Q: The target is a DUF1825 domain-containing protein, with this sequence: MSFFQSELVRGDIQEMIELQQFCFRSAMNFVLLNDERKLDYIDKLELLIEKQKLFHFRIKLSEDPEAKSVLESMKQGIVMLGATPDMTIEEMFDELLEKVVVMRQQLEAKG

The starting binder is an antibody Fv: VH: EVQLVESGGGLVQPGGSLRLSCAASGFTFILFLSTWVRQAPGKGLEWVSVISNGGITDYADSVKGRFTISRHNSKNTLFLQMNSLRAEDTAVYYCARSPLYFGAMVWGQGTTVTVSS VL: DIQMTQSPSSLSASVGDRVTITCRASQSIFFFLNWYQQKPGKAPKLLIFAADFRQTGAPSRFSGSGSGTDFTLTISSLQPEDFATYYCQQALSFPRYTFGQGTKLEIK

Modelled complex:
Amino acid sequence: MSFFQSELVRGDIQEMIELQQFCFRSAMNFVLLNDERKLDYIDKLELLIEKQKLFHFRIKLSEDPEAKSVLESMKQGIVMLGATPDMTIEEMFDELLEKVVVMRQQLEAKG
Amino acid sequence: EVQLVESGGGLVQPGGSLRLSCAASGFTFILFLSTWVRQAPGKGLEWVSVISNGGITDYADSVKGRFTISRHNSKNTLFLQMNSLRAEDTAVYYCARSPLYFGAMVWGQGTTVTVSS
Amino acid sequence: DIQMTQSPSSLSASVGDRVTITCRASQSIFFFLNWYQQKPGKAPKLLIFAADFRQTGAPSRFSGSGSGTDFTLTISSLQPEDFATYYCQQALSFPRYTFGQGTKLEIK
């Protein structure tokens, strides 16, 4: 069965896109959010990053040629984000998660 | 609700310069790339430039060497410096955000640039 | 870059008509395709993402289909507010998410 024909994979992609939309709207309205809503945004951003990381892991384990083609495109995209060719996509997502930890600490220190 | 808001458009002579701005309020764009897309009168959408959160940039061939995308992190503002403008640069310029994977772009309202004698 | 080609470039239709617009990618983009609606003087508005998921708030008369290189946007029964230009966009080849040239839908 094709990786991208899996109901699980299709459902995860839909959820990731919906989280992207939520996170963007929250980021655009960030100044207007109270502290509880700012923390909710940070929670959803963390969730989005974790889902993208898990999605990559599933692609990496797949033997489907289409999944391998998408994985190669994702690696090429990492160069655009400033990663070195030696950096794994997982390492890049872990760095993003570290930034979220800092964001959460900064918000909680104020409250 | 706060939106992406472009400014800095106007009328300029060929060879001139303009600087477009895109203001947004809010927190980090950690998973979104900041992007400029343009639309010439009566024409389709053309990707122009992108900048990552880490400052890595890319440009369409038609503007490379003439346009510079940049970002001011503390003010959450995206810029497009346009030099050596040509008549074919006449367009509405949209500030946009592109998700890292799979998702759709989110668009500002656009600002009009007219390059004419 | 992945080239996106839309067909037709324009078409005329009447309210109530069923309309089909196609989009072809120069290489497989699987199902990573978005459809946008744009009215004059406005920014593009998302209708469909991931080939066939309808965006929240998009009318149910809009549907998307296809995968690989060939994709279709269908409007089941045209309404007056549907006269606009429609664009497809590939969402696979980060960061240069390229667009089709557009399809202008005009009232007959």

Where does it sit on the target?

A: On a mostly helical site, where hydrophobic target residues such as Phe24, Val70 and Met80 mix with polar ones such as Arg10 and Gln20. Numbering runs sequentially along each chain, without an antibody scheme. Nothing here is measured; all structures and effects on binding are computed.

Q: Is the heavy-chain Ile56Phe variant worse at binding than the starting design?

A: Yes, it is predicted to be far worse. In CDR-H2, the isoleucine rests against target Met80 and Gly82. With phenylalanine, the complex cannot be placed reliably, so crowding by the ring is only a guess. The starting design remains the template, meaning the best design so far, on which each variant is built.

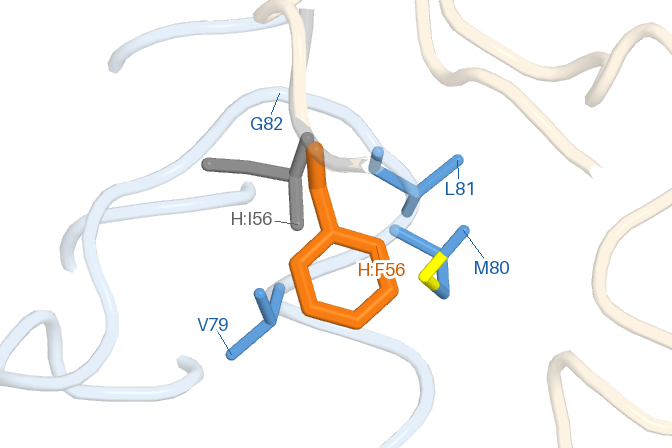
Heavy-chain Ile56Phe beside target Met80 and Gly82, with the old side chain gray, the new one orange and target residues blue. Here and below, any dashes link polar atoms that lie close in one sampled model; the description keeps to bonds found in a majority of the models.

Q: True or false: heavy-chain Gly54Ala with light-chain Leu92Phe makes a weaker binder.

A: False, predicted binding strengthens. In CDR-L3, leucine only grazes target Val70, whereas phenylalanine lies against Val70 and Ser73, and its backbone hydrogen-bonds to Ser73. In CDR-H2, glycine has no lasting contact, and alanine just brushes target Leu81 and Gly82. The ring plausibly covers the helix better, but neither replacement is tested alone. Both enter the template.

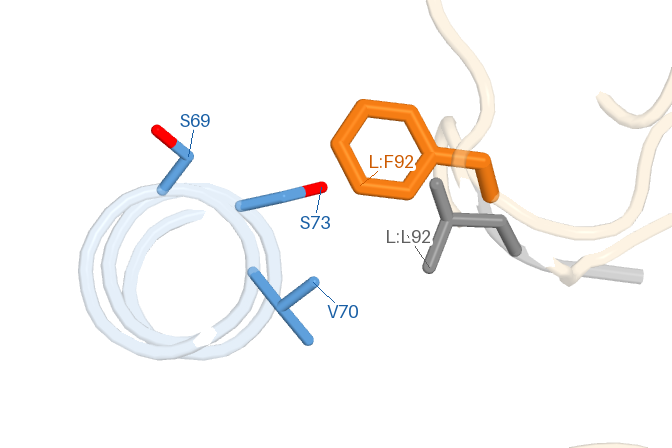
Light-chain Leu92Phe with target Ser69, Val70 and Ser73.

Q: Does heavy-chain Phe29Tyr compromise recognition of the target?

A: No, modelled recognition is about the same. This CDR-H1 residue goes from skimming target Phe24 to contacting Cys23, Phe24, Ala27 and Leu45, while heavy-chain Leu4 loses target Phe24. Wider contact brings no clear benefit, so the template stays.

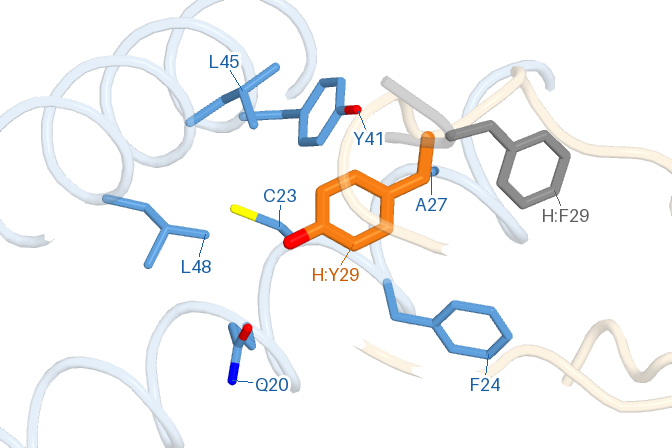
Heavy-chain Phe29Tyr among target Cys23, Phe24, Ala27 and Leu45.

Q: Does the heavy-chain Phe102Lys variant still hold onto the target as well as before?

A: No, it is expected to hold on less well. The CDR-H3 phenylalanine nestles among target Ile13, Met16, Ile17 and Phe55, while lysine makes only glancing contact with target Ile17 and Ser73. Heavy-chain Leu4 and Phe32 also lose contacts. Lysine apparently gives up hydrophobic packing with little in return, and it is dropped.

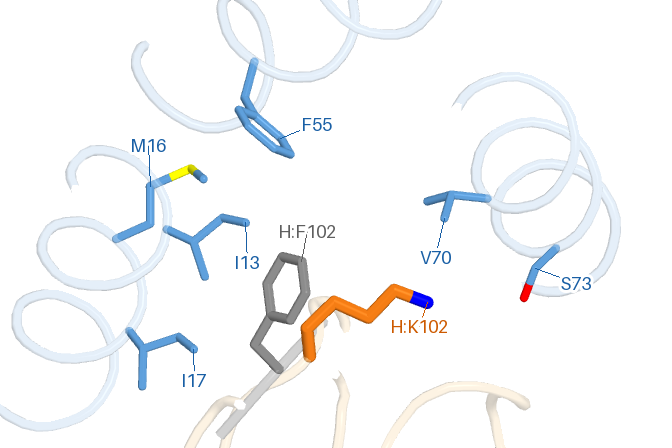
Heavy-chain Phe102Lys with target Ile13, Met16, Ile17, Phe55 and Ser73.

Q: Is the light-chain Phe53Leu variant worse at binding than the template?

A: No, the predictions are comparable. The CDR-L2 ring spans target Arg10, Ile13 and Gln14, and leucine keeps only Gln14. That extra packing seems dispensable, but the template retains phenylalanine.

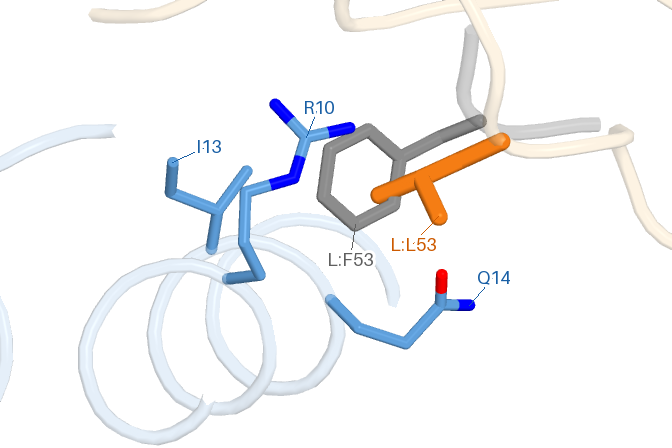
Light-chain Phe53Leu beside target Arg10, Ile13 and Gln14.

Q: True or false: heavy-chain Pro99Trp weakens binding.

A: True, predicted binding is much weaker. This CDR-H3 proline scarcely meets target Gln20, and the tryptophan variant yields no dependable arrangement to inspect. Proline restricts the backbone, so it may be shaping the loop. It stays.

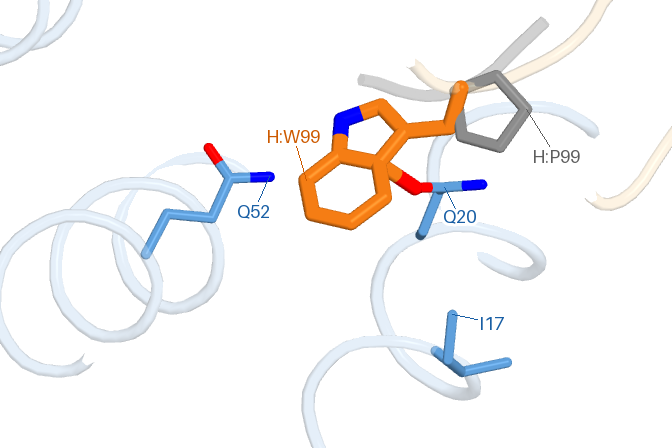
Heavy-chain Pro99Trp near target Ile17, Gln20 and Gln52.

Q: Do heavy-chain Phe32Gln and Ser52Thr together compromise recognition?

A: Yes, computed recognition suffers. In CDR-H1, phenylalanine contacts target Gln20 and Phe24, but glutamine keeps only Phe24. In CDR-H2, threonine preserves serine's hydrogen bond to the target Met80 backbone and adds packing against Met80 and Leu81. Heavy-chain Ser25 gains a backbone hydrogen bond with target Met28, while heavy-chain Leu31 loses target Leu48. Losing the ring may outweigh the gains, though the two effects cannot be separated. Neither replacement is kept.

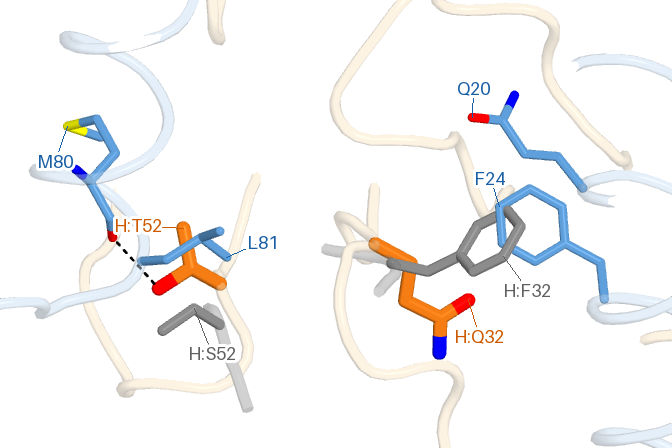
Heavy-chain Ser52Thr and Phe32Gln with target Gln20, Phe24, Met80 and Leu81.

Q: With light-chain Phe32Val and Pro95Val, does the antibody hold on as well as before?

A: Yes, about as well, by prediction. Shrinking the CDR-L1 phenylalanine removes its contact with target Val70, while valine in CDR-L3 meets target Met80 as proline does. Heavy-chain Ser52 gains packing on that methionine, and heavy-chain Leu4 loses target Phe24. The changes may offset each other, and the template is unchanged.

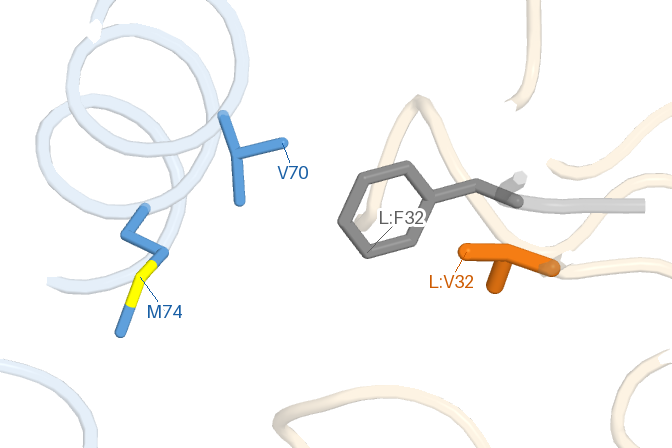
Light-chain Phe32Val near target Val70 and Met74.

Q: Is the light-chain Phe53Asp variant a worse binder than the template?

A: No, they are predicted to be similar. Aspartate gives up the ring's packing along target Arg10, Ile13 and Gln14, only brushing Gln14 and forming no salt bridge with Arg10. Light-chain Phe30 gains target Phe4, while some heavy-chain contacts lapse. The position again looks tolerant, but aspartate is not adopted.

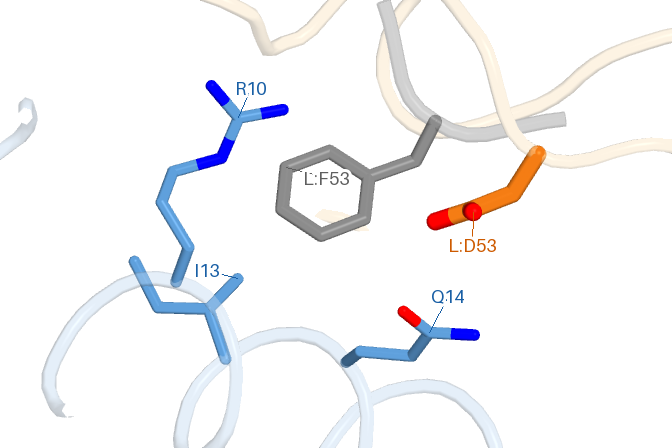
Light-chain Phe53Asp beside target Arg10, Ile13 and Gln14.

Q: True or false: heavy-chain Leu31Lys makes the antibody a weaker binder.

A: True, and the predicted loss is large. The CDR-H1 leucine sits against target Leu48 and Ile49, whereas lysine leaves the binding geometry uncertain. Burying a charge among hydrophobic side chains is costly, which is the likely explanation. Leucine remains.

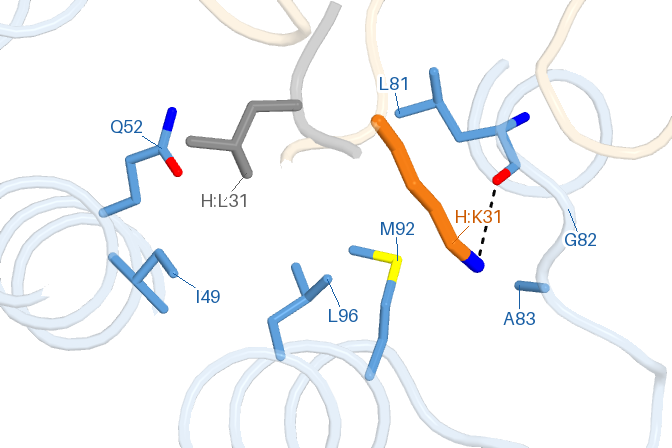
Heavy-chain Leu31Lys among target Ile49, Gln52, Leu81 and Leu96.

Q: Does light-chain Phe30Val compromise recognition of the target?

A: No, modelled recognition improves. In CDR-L1, phenylalanine touches target Glu66, Ser69 and Val70. Valine keeps Glu66 and Val70 and reaches target Phe4, while light-chain Phe92 takes over target Ser69. A compact hydrophobic side chain may let the neighbouring loops settle better. Valine joins the template.

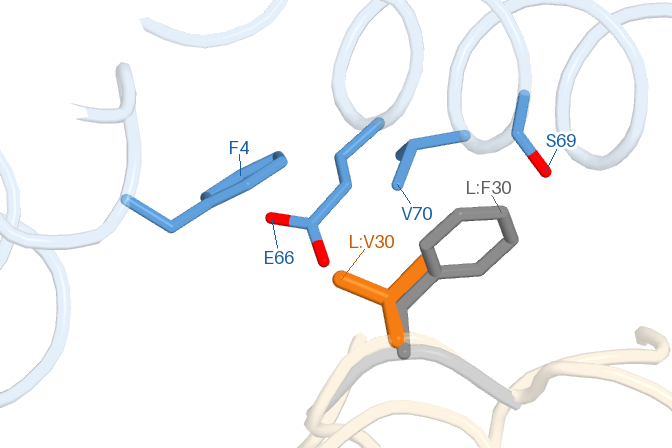
Light-chain Phe30Val with target Phe4, Glu66, Ser69 and Val70.

Q: Does the heavy-chain Arg97Phe variant still hold on as well?

A: Yes, it is expected to do about as well. At the base of CDR-H3, either side chain leans on target Phe24, suggesting that the charge is not essential. Heavy-chain Pro99 gains contact with target Gln20, but heavy-chain Leu4 and Phe27 lose contacts. The template keeps arginine.

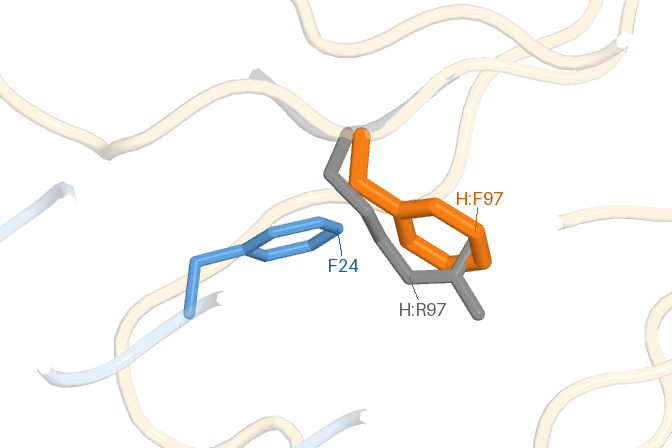
Heavy-chain Arg97Phe beside target Phe24.

Q: Is the heavy-chain Pro99Asp variant worse at binding than the template?

A: Yes, it is predicted to be worse. Aspartate makes fuller contact with target Gln20 than proline does, but heavy-chain Phe102 loses target Phe55. Since tryptophan also does harm here, proline probably matters through loop shape, and it is retained.

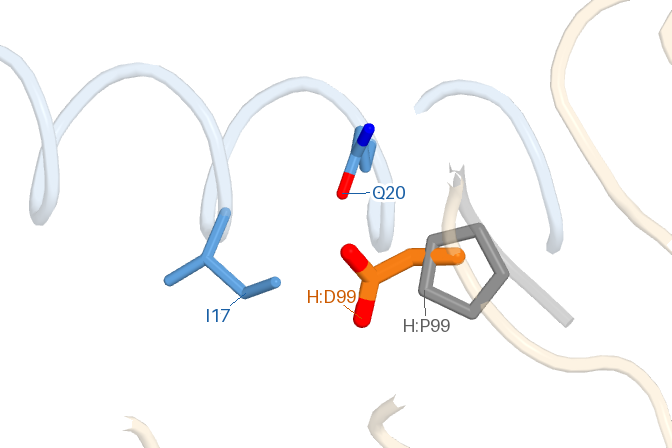
Heavy-chain Pro99Asp near target Ile17 and Gln20.

Q: True or false: heavy-chain Phe102Asp weakens binding.

A: False; computed binding barely shifts. Aspartate trades the ring's packing on target Ile13, Met16, Ile17 and Phe55 for hydrogen bonds to target Gln20 and Gln21. Elsewhere, contacts form at target Met80 and Leu81 as others disappear. The new hydrogen bonds may provide compensation that lysine lacks. Phenylalanine stays in the template.

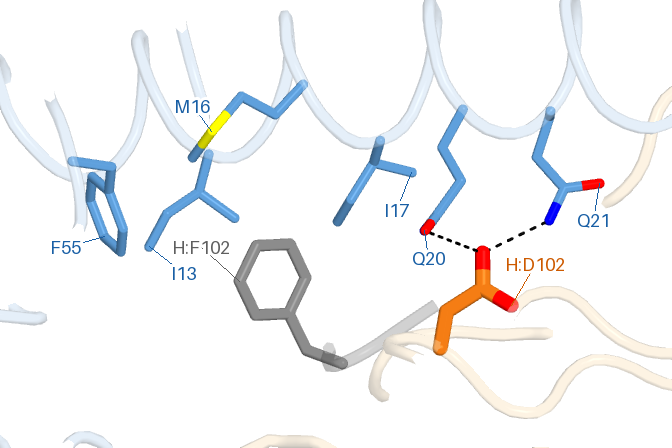
Heavy-chain Phe102Asp with target Ile17, Gln20, Gln21 and Phe55.

Q: Does light-chain Phe53Tyr compromise recognition?

A: No, recognition is predicted to improve. Tyrosine keeps the packing on target Gln14, gives up that on Arg10 and Ile13, and hydrogen-bonds to the Arg10 backbone. Heavy-chain Tyr101 also gains hydrogen bonds with target Gln20 and Met74, while heavy-chain Phe102 exchanges target Ile13 and Met16 for Val70. As leucine and aspartate change little, the advantage may lie in a hydroxyl held out on a ring, or in the accompanying CDR-H3 shifts. Tyrosine is carried forward.

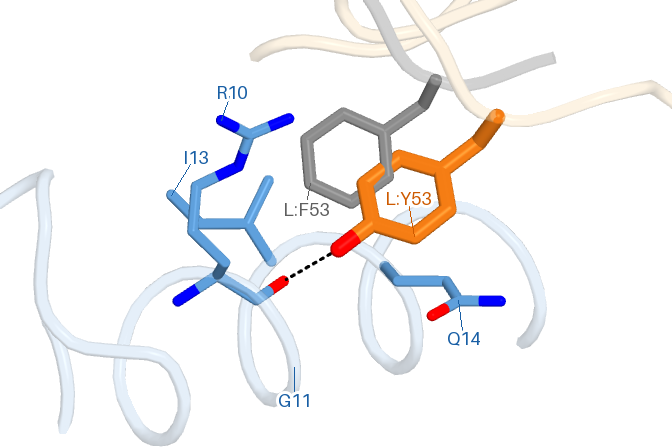
Light-chain Phe53Tyr beside target Arg10, Gly11, Ile13 and Gln14.

Q: Does the heavy-chain Thr28Asn variant hold onto the target as well as before?

A: Yes, its modelled hold is much the same. This CDR-H1 threonine has no persistent contact, and asparagine hardly reaches target Tyr41. The position seems peripheral, and threonine remains.

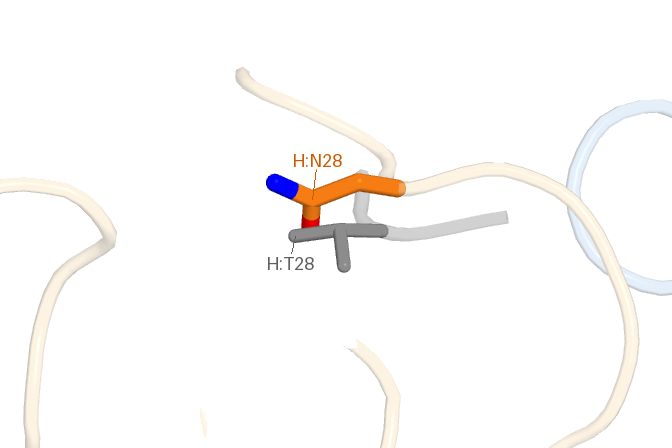
Heavy-chain Thr28Asn, with no target residue near enough to draw.

Q: Is the heavy-chain Phe29Trp variant worse at binding than the template?

A: No, they are comparable in prediction. Phenylalanine has no stable contact in this template, while tryptophan reaches target Phe24 and Ala27. Heavy-chain Val2 gains a hydrogen bond to target Asn29, but heavy-chain Ser25 loses its bond to target Met28. As with tyrosine, added contact brings no clear gain, so the template stands.

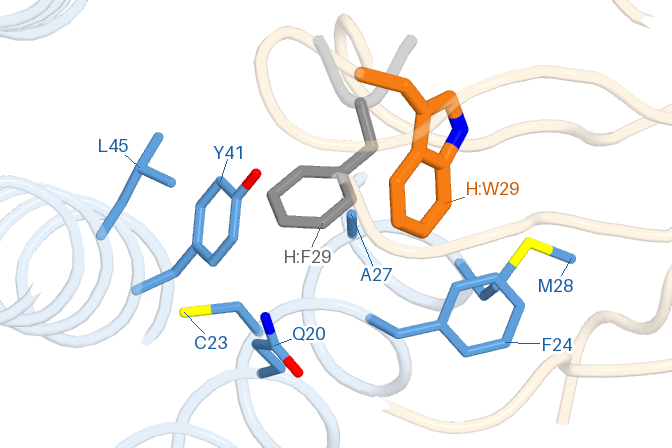
Heavy-chain Phe29Trp among target Phe24, Ala27 and Met28.

Q: True or false: heavy-chain Gly103Leu makes a weaker binder.

A: True, it is predicted to be far weaker. Leucine presses against target Ile17 and Gln20, which the CDR-H3 glycine only skims. However, heavy-chain Phe32 loses its packing on that glutamine, heavy-chain Tyr101 loses its hydrogen bond to it, and heavy-chain Leu31 loses target Leu45. The added bulk probably displaces its neighbours or distorts the loop. Glycine stays.

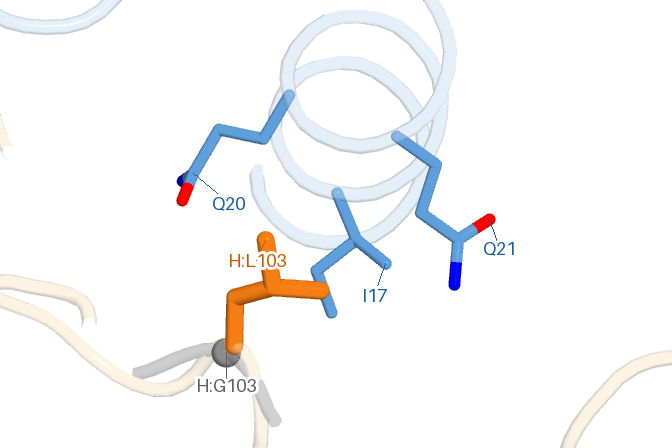
Heavy-chain Gly103Leu with target Ile17, Gln20 and Gln21.

Q: Which design comes out best overall?

A: The one carrying heavy-chain Gly54Ala and light-chain Phe30Val, Phe53Tyr and Leu92Phe. It is predicted to bind far better than the start, with a confidently modelled interface.

Its sequence is: VH: EVQLVESGGGLVQPGGSLRLSCAASGFTFILFLSTWVRQAPGKGLEWVSVISNAGITDYADSVKGRFTISRHNSKNTLFLQMNSLRAEDTAVYYCARSPLYFGAMVWGQGTTVTVSS VL: DIQMTQSPSSLSASVGDRVTITCRASQSIVFFLNWYQQKPGKAPKLLIFAADYRQTGAPSRFSGSGSGTDFTLTISSLQPEDFATYYCQQAFSFPRYTFGQGTKLEIK

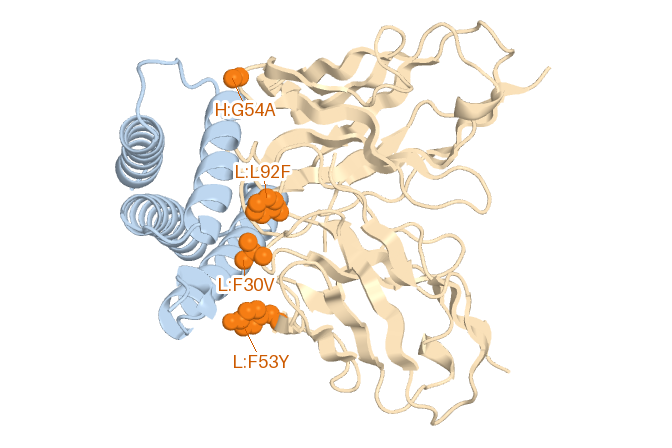
The whole final complex, with the target pale blue, the binder pale orange and side chains that differ from the start as orange spheres.

Q: What does this target want from a binder?

A: The predictions favor hydrophobic packing along its helices, supported by hydrogen bonds. Heavy-chain Leu31 supplies an aliphatic side chain for target Leu45, Leu48 and Ile49, heavy-chain Phe32 a ring for target Gln20 and Phe24, and heavy-chain Ile56 a branched one for target Met80. Heavy-chain Tyr101 bonds to target Gln20 and Met74, and heavy-chain position 102 accepts either a packing ring or a hydrogen-bonding aspartate.

On the light chain, they favor compact valine at 30, tyrosine at 53 and phenylalanine at 92, the last assessed only alongside heavy-chain Ala54. Light-chain Asp52 pairs with target Arg10, though no variant tests it.

On the heavy chain, they argue against lysine at 31 or 102, phenylalanine at 56, replacing Pro99 and adding bulk at Gly103. Extra contact alone is a poor guide, because residues that hardly meet the target may be what keeps their neighbours in place.